A nanobody against a Desulfitobacteriaceae Fic protein

The starting design was a 122-residue nanobody, modelled against a helical face of the filamentation induced by cAMP protein Fic from Desulfitobacteriaceae. Every structure and binding change described here was computed, not measured. Residues are numbered sequentially along each chain, without an antibody numbering scheme.

Target sequence: MSKIRSILDQQYPHFDHEKYPTVYEKAAMLWYFLTKNHCFVDGNKRVGFYAASILLKINGYSDNVDDDEAYAKAIQISCSQLTGKALDTYILELSHWLKERFPK

Starting nanobody: QVQLQESGGGLVQAGGSLRLSCAVSGSTVSDFFVDWYRQAPGKQRELVASLFTDGSTFYADSVKGRFTITRDNAKNTVYLQMNSLKPEDTAVYYCHAFTRASDDYSTLLYYWGQGTQVTVSS

Predicted structure:
Amino acid sequence: MSKIRSILDQQYPHFDHEKYPTVYEKAAMLWYFLTKNHCFVDGNKRVGFYAASILLKINGYSDNVDDDEAYAKAIQISCSQLTGKALDTYILELSHWLKERFPK
Amino acid sequence: QVQLQESGGGLVQAGGSLRLSCAVSGSTVSDFFVDWYRQAPGKQRELVASLFTDGSTFYADSVKGRFTITRDNAKNTVYLQMNSLKPEDTAVYYCHAFTRASDDYSTLLYYWGQGTQVTVSS
């Protein structure tokens, strides 16, 4: 948890840790924002996922993720135009998706 | 009791069309993120299409341009229109939905339908 929090604070100094309390929610938020904000170059569609994956791994979580499945999820994020409560709900779902695939 | 009931599957020739329905009972369909998954024998279940609560959509690359997901709020139903069907589209198709619990916004509620078989012959 503390390693994830430190990284998020460096990248996003005003990140709302109260809104996303779990490590999986923070990783999902990182994945989403990197995908939306900086990863529109064709070769970089997976960069947000890899950043979230690294964040979880340095906090002691293992991965069991199929690369094609992660790519499909990254494309889903790219196609979304979510705001407000719908975005919050999607981030929570994405955190559950990560939790199922990154057990301790 | 929220329930999802798929219908509209069947046998169709390659190049043909089917429309799958996912009827929602016990709640309002527009409150849900709704997905279609499919699973062919011996393969993992894969995401095919999504309809988000804001009306935005996603399609897997394998079906993009051929499948269309829509919602009819009056009928409380989500549809998957499948055109230009190919033998590799043969699978059991599952409706999946999720939303936040009304009494605990930190909790998601998940629902699956029982599935409907789609068989595309060459």

The nanobody lay across two target helices and the loop between them. In CDR2, S50 hydrogen-bonded to target Q76, F52 rested against target Q76, S80 and L82, and F58 covered target I75 and Q76. F33 of CDR1 sat among target L82, A86, T89 and Y90. CDR3 followed the second helix, with F98 on target T89 and E93, R100 at target D88 and T89, L108 on target L92, E93 and H96, and Y110 hydrogen-bonded to target E93 and H96. Each trial mutated the best design so far, called the parent sequence.

In the first trial, under F33S and L108I, the predicted interaction was strongly disfavoured. The variant could not be placed reliably on the target. Serine removed the CDR1 ring that had filled the largely nonpolar patch around target L82 and Y90, while isoleucine reshaped the CDR3 contact with target L92 and H96. Losing the ring seemed the more drastic change, although the pair was not separated.

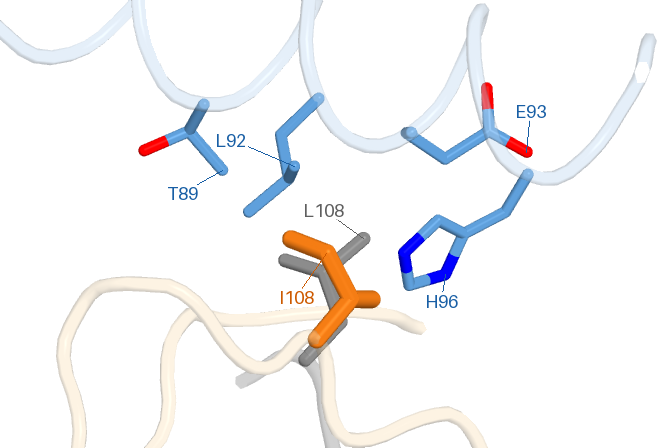
L108I near target T89, L92, E93 and H96, with the old side chain gray, the new one orange and target residues blue. Only one of the repeated predictions is pictured each time, with dashes for its possible hydrogen bonds; only those that persist from model to model count as bonds in the text.

D54I, T57G, F98L and L108E, when placed in the parent sequence, shifted predicted binding sharply for the worse and left no dependable pose. The two CDR2 residues had only brushed the target. In CDR3, F98L removed a ring from target T89 and E93, and L108E put an acid where leucine had lain beside target E93, plausibly causing repulsion.

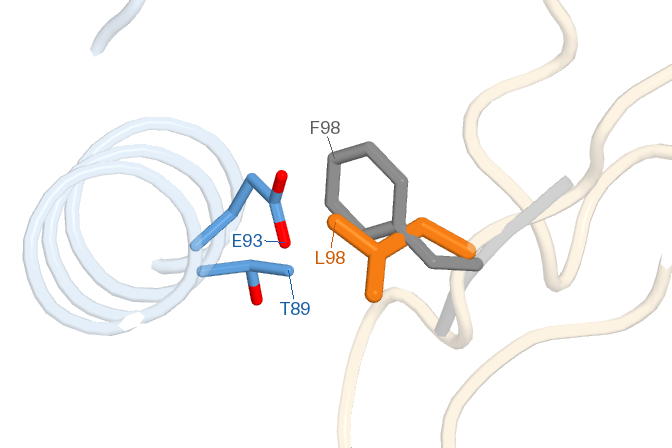
F98L by target T89 and E93, with the variant laid onto the earlier pose.

F98Y, L108I, L109D and Y110H were evaluated together, and the computed call was neutral, so the parent sequence stayed. Y98 kept target E93 but lost T89, I108 kept target L92 and H96, and H110 retained a hydrogen bond only to target E93. Position 109 had no steady contact either way. Since isoleucine was tolerated at 108 here, F33S became the likelier cause of the first result.

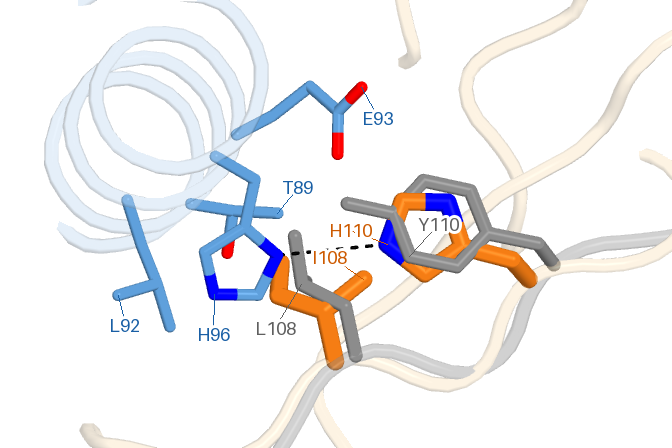
L108I and Y110H beside target T89, L92, E93 and H96.

Benchmarked against the parent sequence, A101P with S106R ranked higher for predicted binding and was carried forward. S106 had just grazed target L92, whereas the long, positive arginine reached target E25 and formed a salt bridge. Meanwhile, the nanobody's R100 let go of target D88. The new charge pair was the obvious explanation, but P101, which made no steady contact, may have helped by stiffening CDR3.

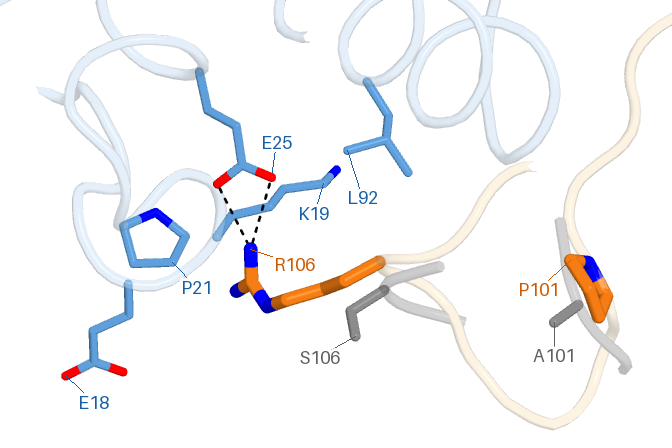
S106R and A101P, with target E18, K19, P21, E25 and L92.

The combination of S50N, F52L, S56L and T107S was likely a major setback for predicted binding. No reliable complex emerged. S56 and T107 had been peripheral, so suspicion fell on the hydrogen bond from S50 to target Q76 and on the F52 ring, whose broad contact with target Q76, S80, L82 and Y90 a leucine would struggle to match.

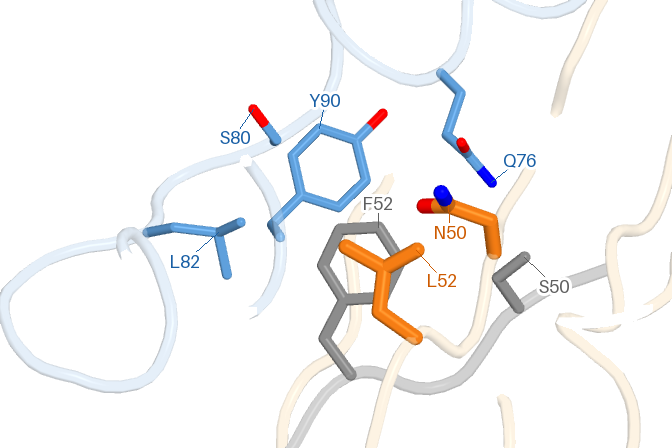
F52L and S50N near target Q76, S80, L82 and Y90.

Per the model, F58T with F98H probably impaired recognition severely. The docking became uncertain. Threonine offered much less surface than F58 had laid over target I75 and Q76, and histidine put a smaller, more polar ring where F98 had met target T89 and E93. Either loss could have been enough.

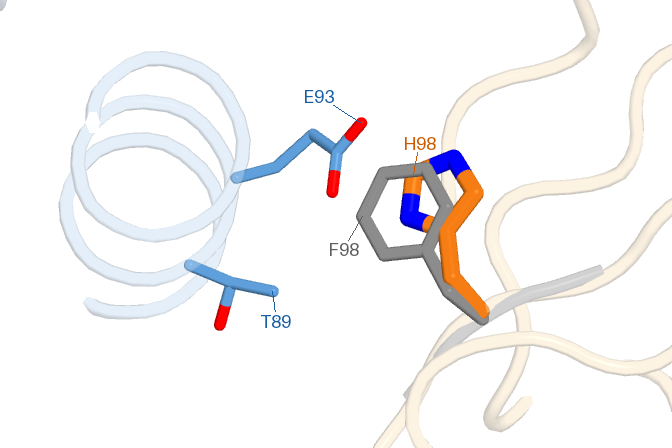
F98H by target T89 and E93, with the variant superposed on the earlier pose.

Under F58I, F98I, R100S and Y110R, the modelled interaction was heavily disfavoured. Again the nanobody found no settled position. The same two rings were gone, this time for isoleucines, suggesting that hydrophobicity alone might not replace a flat aromatic face. However, the mutations also shortened the side chain on target T89 and replaced the tyrosine bonded to target E93 and H96, so the blame could not be assigned.

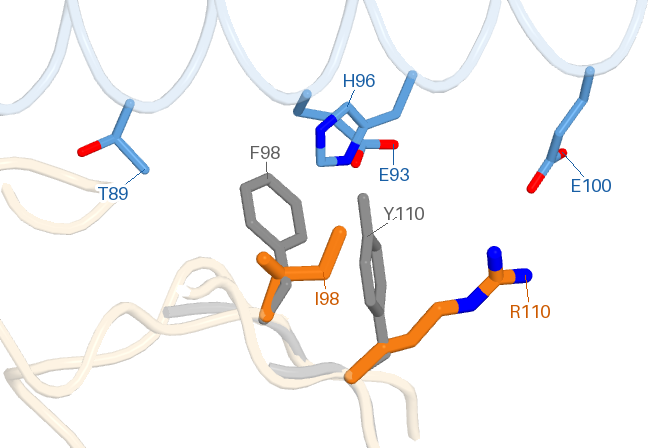
Y110R and F98I overlaid on the earlier pose, with target T89, E93, H96 and E100.

Placed in the parent sequence, R100T and Y110L shifted predicted binding favourably, and both were kept. R100 had by then merely leaned on target T89. Threonine preserved that contact and added hydrogen bonds to target K85 and T89, including a backbone bond to K85; its hydroxyl and methyl groups suited a site with both polar and nonpolar parts. L110 gave up the tyrosine's hydrogen bonds and lay against target H96, so those bonds were evidently dispensable in this setting. The nanobody's framework L47 also gained contact with target Q76, and its F98 with target Y90.

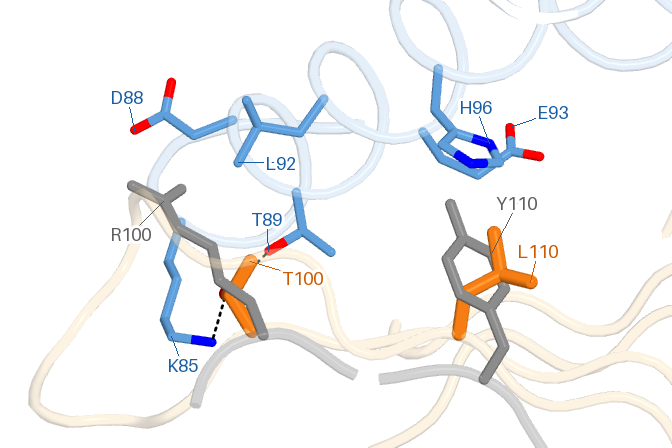
R100T and Y110L along target K85, D88, T89, L92, E93 and H96.

F33N, F52Y, R106W and L108H were assessed next, and the prediction was strongly unfavourable. No trustworthy pose remained. N33 and H108 brought polar groups to sites previously filled by hydrocarbon, and Y52 added a hydroxyl near the target's loop. Tryptophan could not replace the salt bridge from R106 to target E25, and R106's hydrogen bond to the target K19 backbone was also at stake.

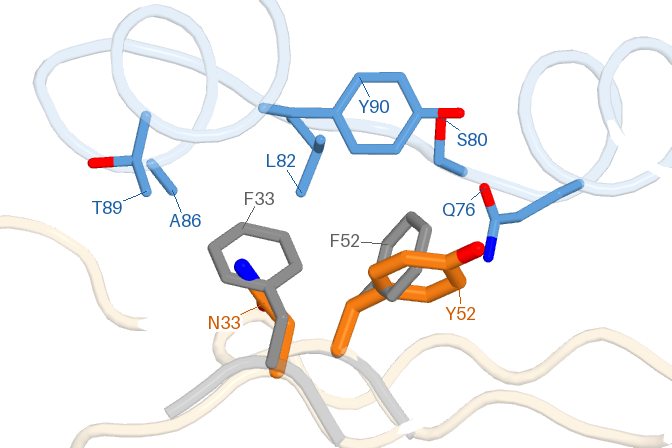
F52Y and F33N laid onto the earlier pose, with target Q76, S80, L82, A86, T89 and Y90.

Compared with the parent sequence, T53V with D104N ranked about equally for predicted binding and was not adopted. In CDR2, valine skimmed target A86 just as the similarly shaped threonine had. In CDR3, neither aspartate nor asparagine at 104 engaged the target steadily.

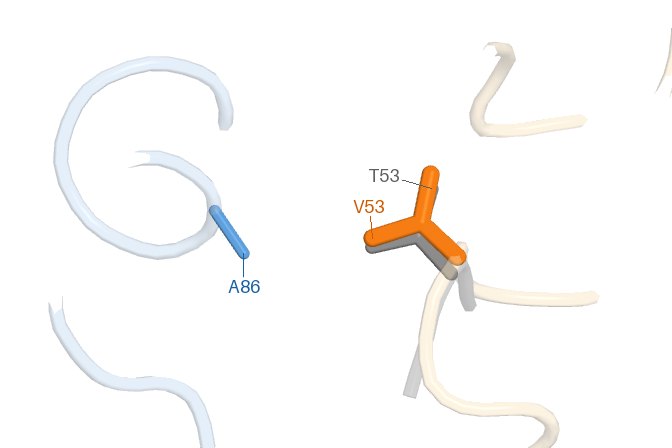
T53V next to target A86.

D35S with S50R was likely a large step backward in computed binding. The complex was no longer well defined. D35 in CDR1 and S50 in CDR2 had both hydrogen-bonded to target Q76, holding its amide between two compact polar groups. Serine at 35 may have fallen short of it, and arginine at 50 was probably too bulky for the space.

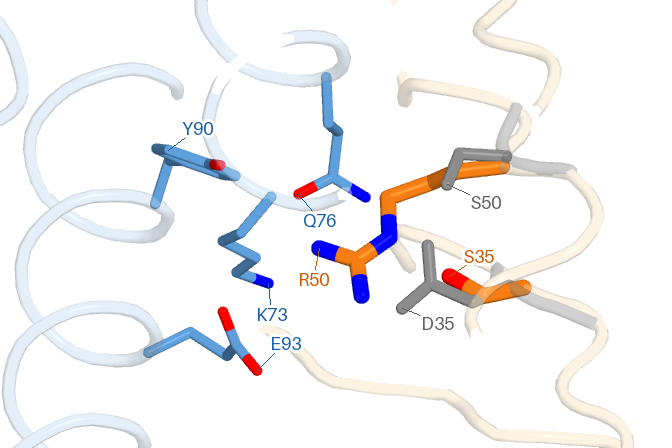
S50R and D35S superposed on the earlier pose, with target K73, Q76, Y90 and E93.

According to the model, D54W with L108K probably damaged recognition badly. The variant had no reliable placement. Tryptophan added considerable bulk where D54 had only brushed target Q81 and L82. Lysine might have paired with target E93, but it also put a charge on the patch around target L92, which seemed to prefer a nonpolar partner.

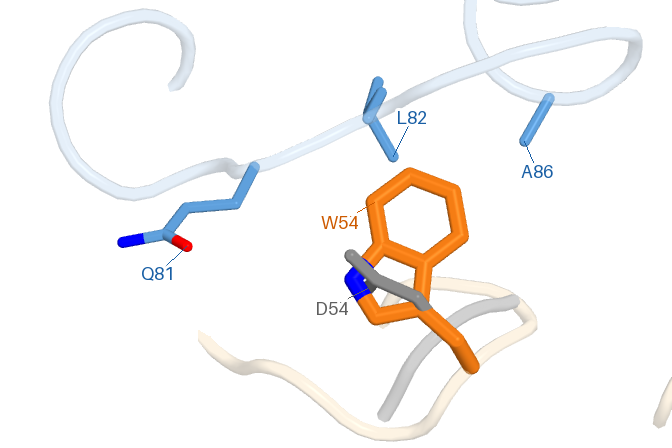
D54W laid onto the earlier pose, near target Q81, L82 and A86.

With T100G and L108M, the predicted interaction was strongly disfavoured. This time the contacts could be read. M108 met target L92, E93 and H96 just as leucine had, but G100 lost the hydrogen bonds to target K85 and T89 and scarcely reached either residue. A new contact between the nanobody's Y105 and target D88 did not compensate. This pointed to the loss of threonine, perhaps compounded by glycine loosening the loop.

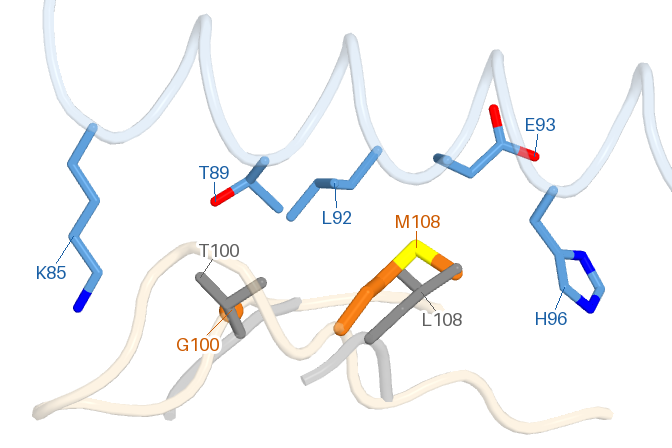
L108M and T100G beside target K85, T89, L92, E93 and H96.

Introduced into the parent sequence, S56L and R106P moved predicted binding far in the unfavourable direction, leaving the pose unresolved. S56 had no steady contact to lose, whereas proline removed the side chain that reached target E25 and K19 and constrained the CDR3 backbone. That seemed the likelier cause, although S56L had also appeared in an earlier poorly ranked variant.

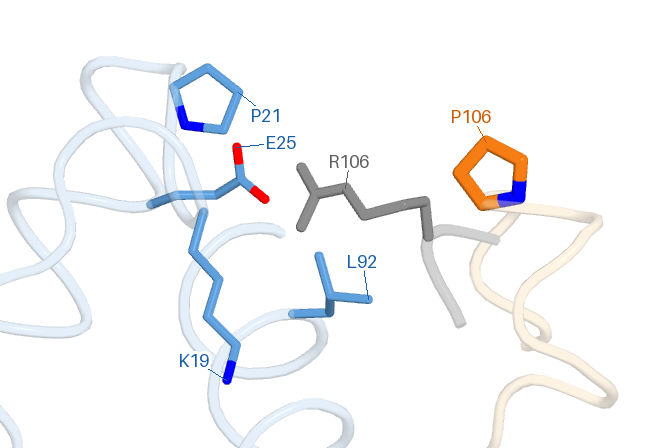
R106P overlaid on the earlier pose, with target K19, P21, E25 and L92.

F32L, T53V, S56G and Y105P were evaluated as a set, and the computed call was favourable, making this the parent sequence. V53 now settled against target A86, a sensible nonpolar pairing, though T53V had brought no gain earlier. Positions 32 and 56 had no steady contact, and P105, like the tyrosine, only grazed target L92. The nanobody's F52 traded target L82 and Y90 for C79. These contacts did not clearly explain the gain, which may have come from loop shape.

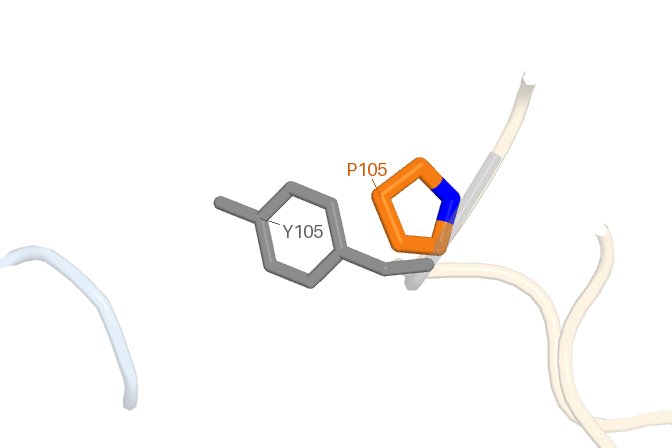
Y105P, with no target residue close enough to be drawn.

Set against the parent sequence, F98Y with P105Q ranked about the same for predicted binding and was not retained. Y98 kept the phenylalanine's contacts with target T89, Y90 and E93, again suggesting room for a hydroxyl. Q105 reached target K85, while the nanobody's D35 lost its hydrogen bond to target Q76.

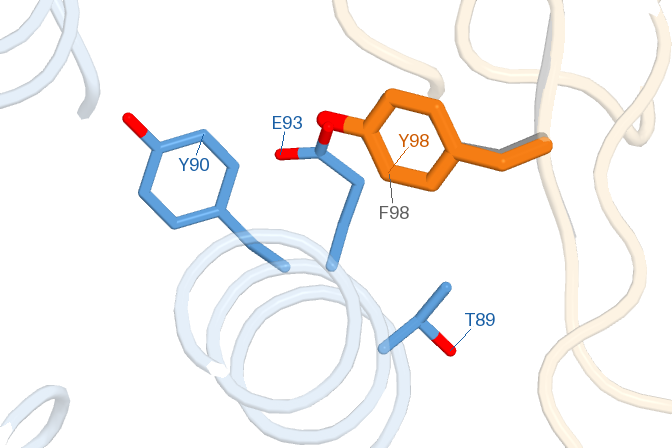
F98Y against target T89, Y90 and E93.

F33L with S50N was likely a severe setback for modelled binding. The nanobody could not be positioned with confidence. Leucine kept position 33 hydrophobic but lacked the ring that had spanned target L82, A86, T89 and Y90, and the larger asparagine may have disturbed the hydrogen bond to target Q76. Every variant altering either position had fared badly, though always with other mutations present.

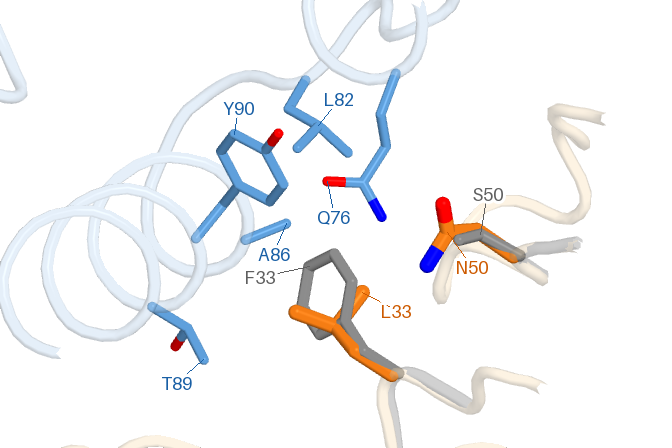
F33L and S50N superposed on the earlier pose, with target Q76, L82, A86, T89 and Y90.

The best design came from the fifteenth trial and carried F32L, T53V, S56G, R100T, A101P, Y105P, S106R and Y110L. It ranked far above the start for predicted binding, with a confidently modelled interface.

Final nanobody: QVQLQESGGGLVQAGGSLRLSCAVSGSTVSDLFVDWYRQAPGKQRELVASLFVDGGTFYADSVKGRFTITRDNAKNTVYLQMNSLKPEDTAVYYCHAFTTPSDDPRTLLLYWGQGTQVTVSS

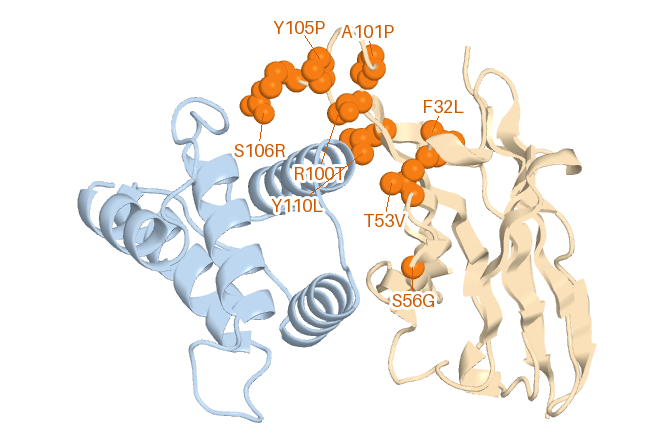
The final complex, with the target pale blue, the nanobody pale orange and side chains differing from the start as orange spheres.

For this target, the predictions favoured an aromatic core: nanobody F33 over target L82, A86, T89 and Y90, F52 and F58 around target I75 to S80, and phenylalanine or tyrosine at 98 against target T89, Y90 and E93. Around it they favoured compact polar residues, the nanobody's D35 and S50, at target Q76, threonine at 100 for target K85 and T89, and arginine at 106 for target E25. Nonpolar side chains at 108 and 110 suited target L92 and H96. The changes to avoid appeared to be shrinking the core rings, enlarging 50, putting charge at 108, or stripping the side chain from 100 or 106. Because every trial combined mutations, each of these preferences remained an inference.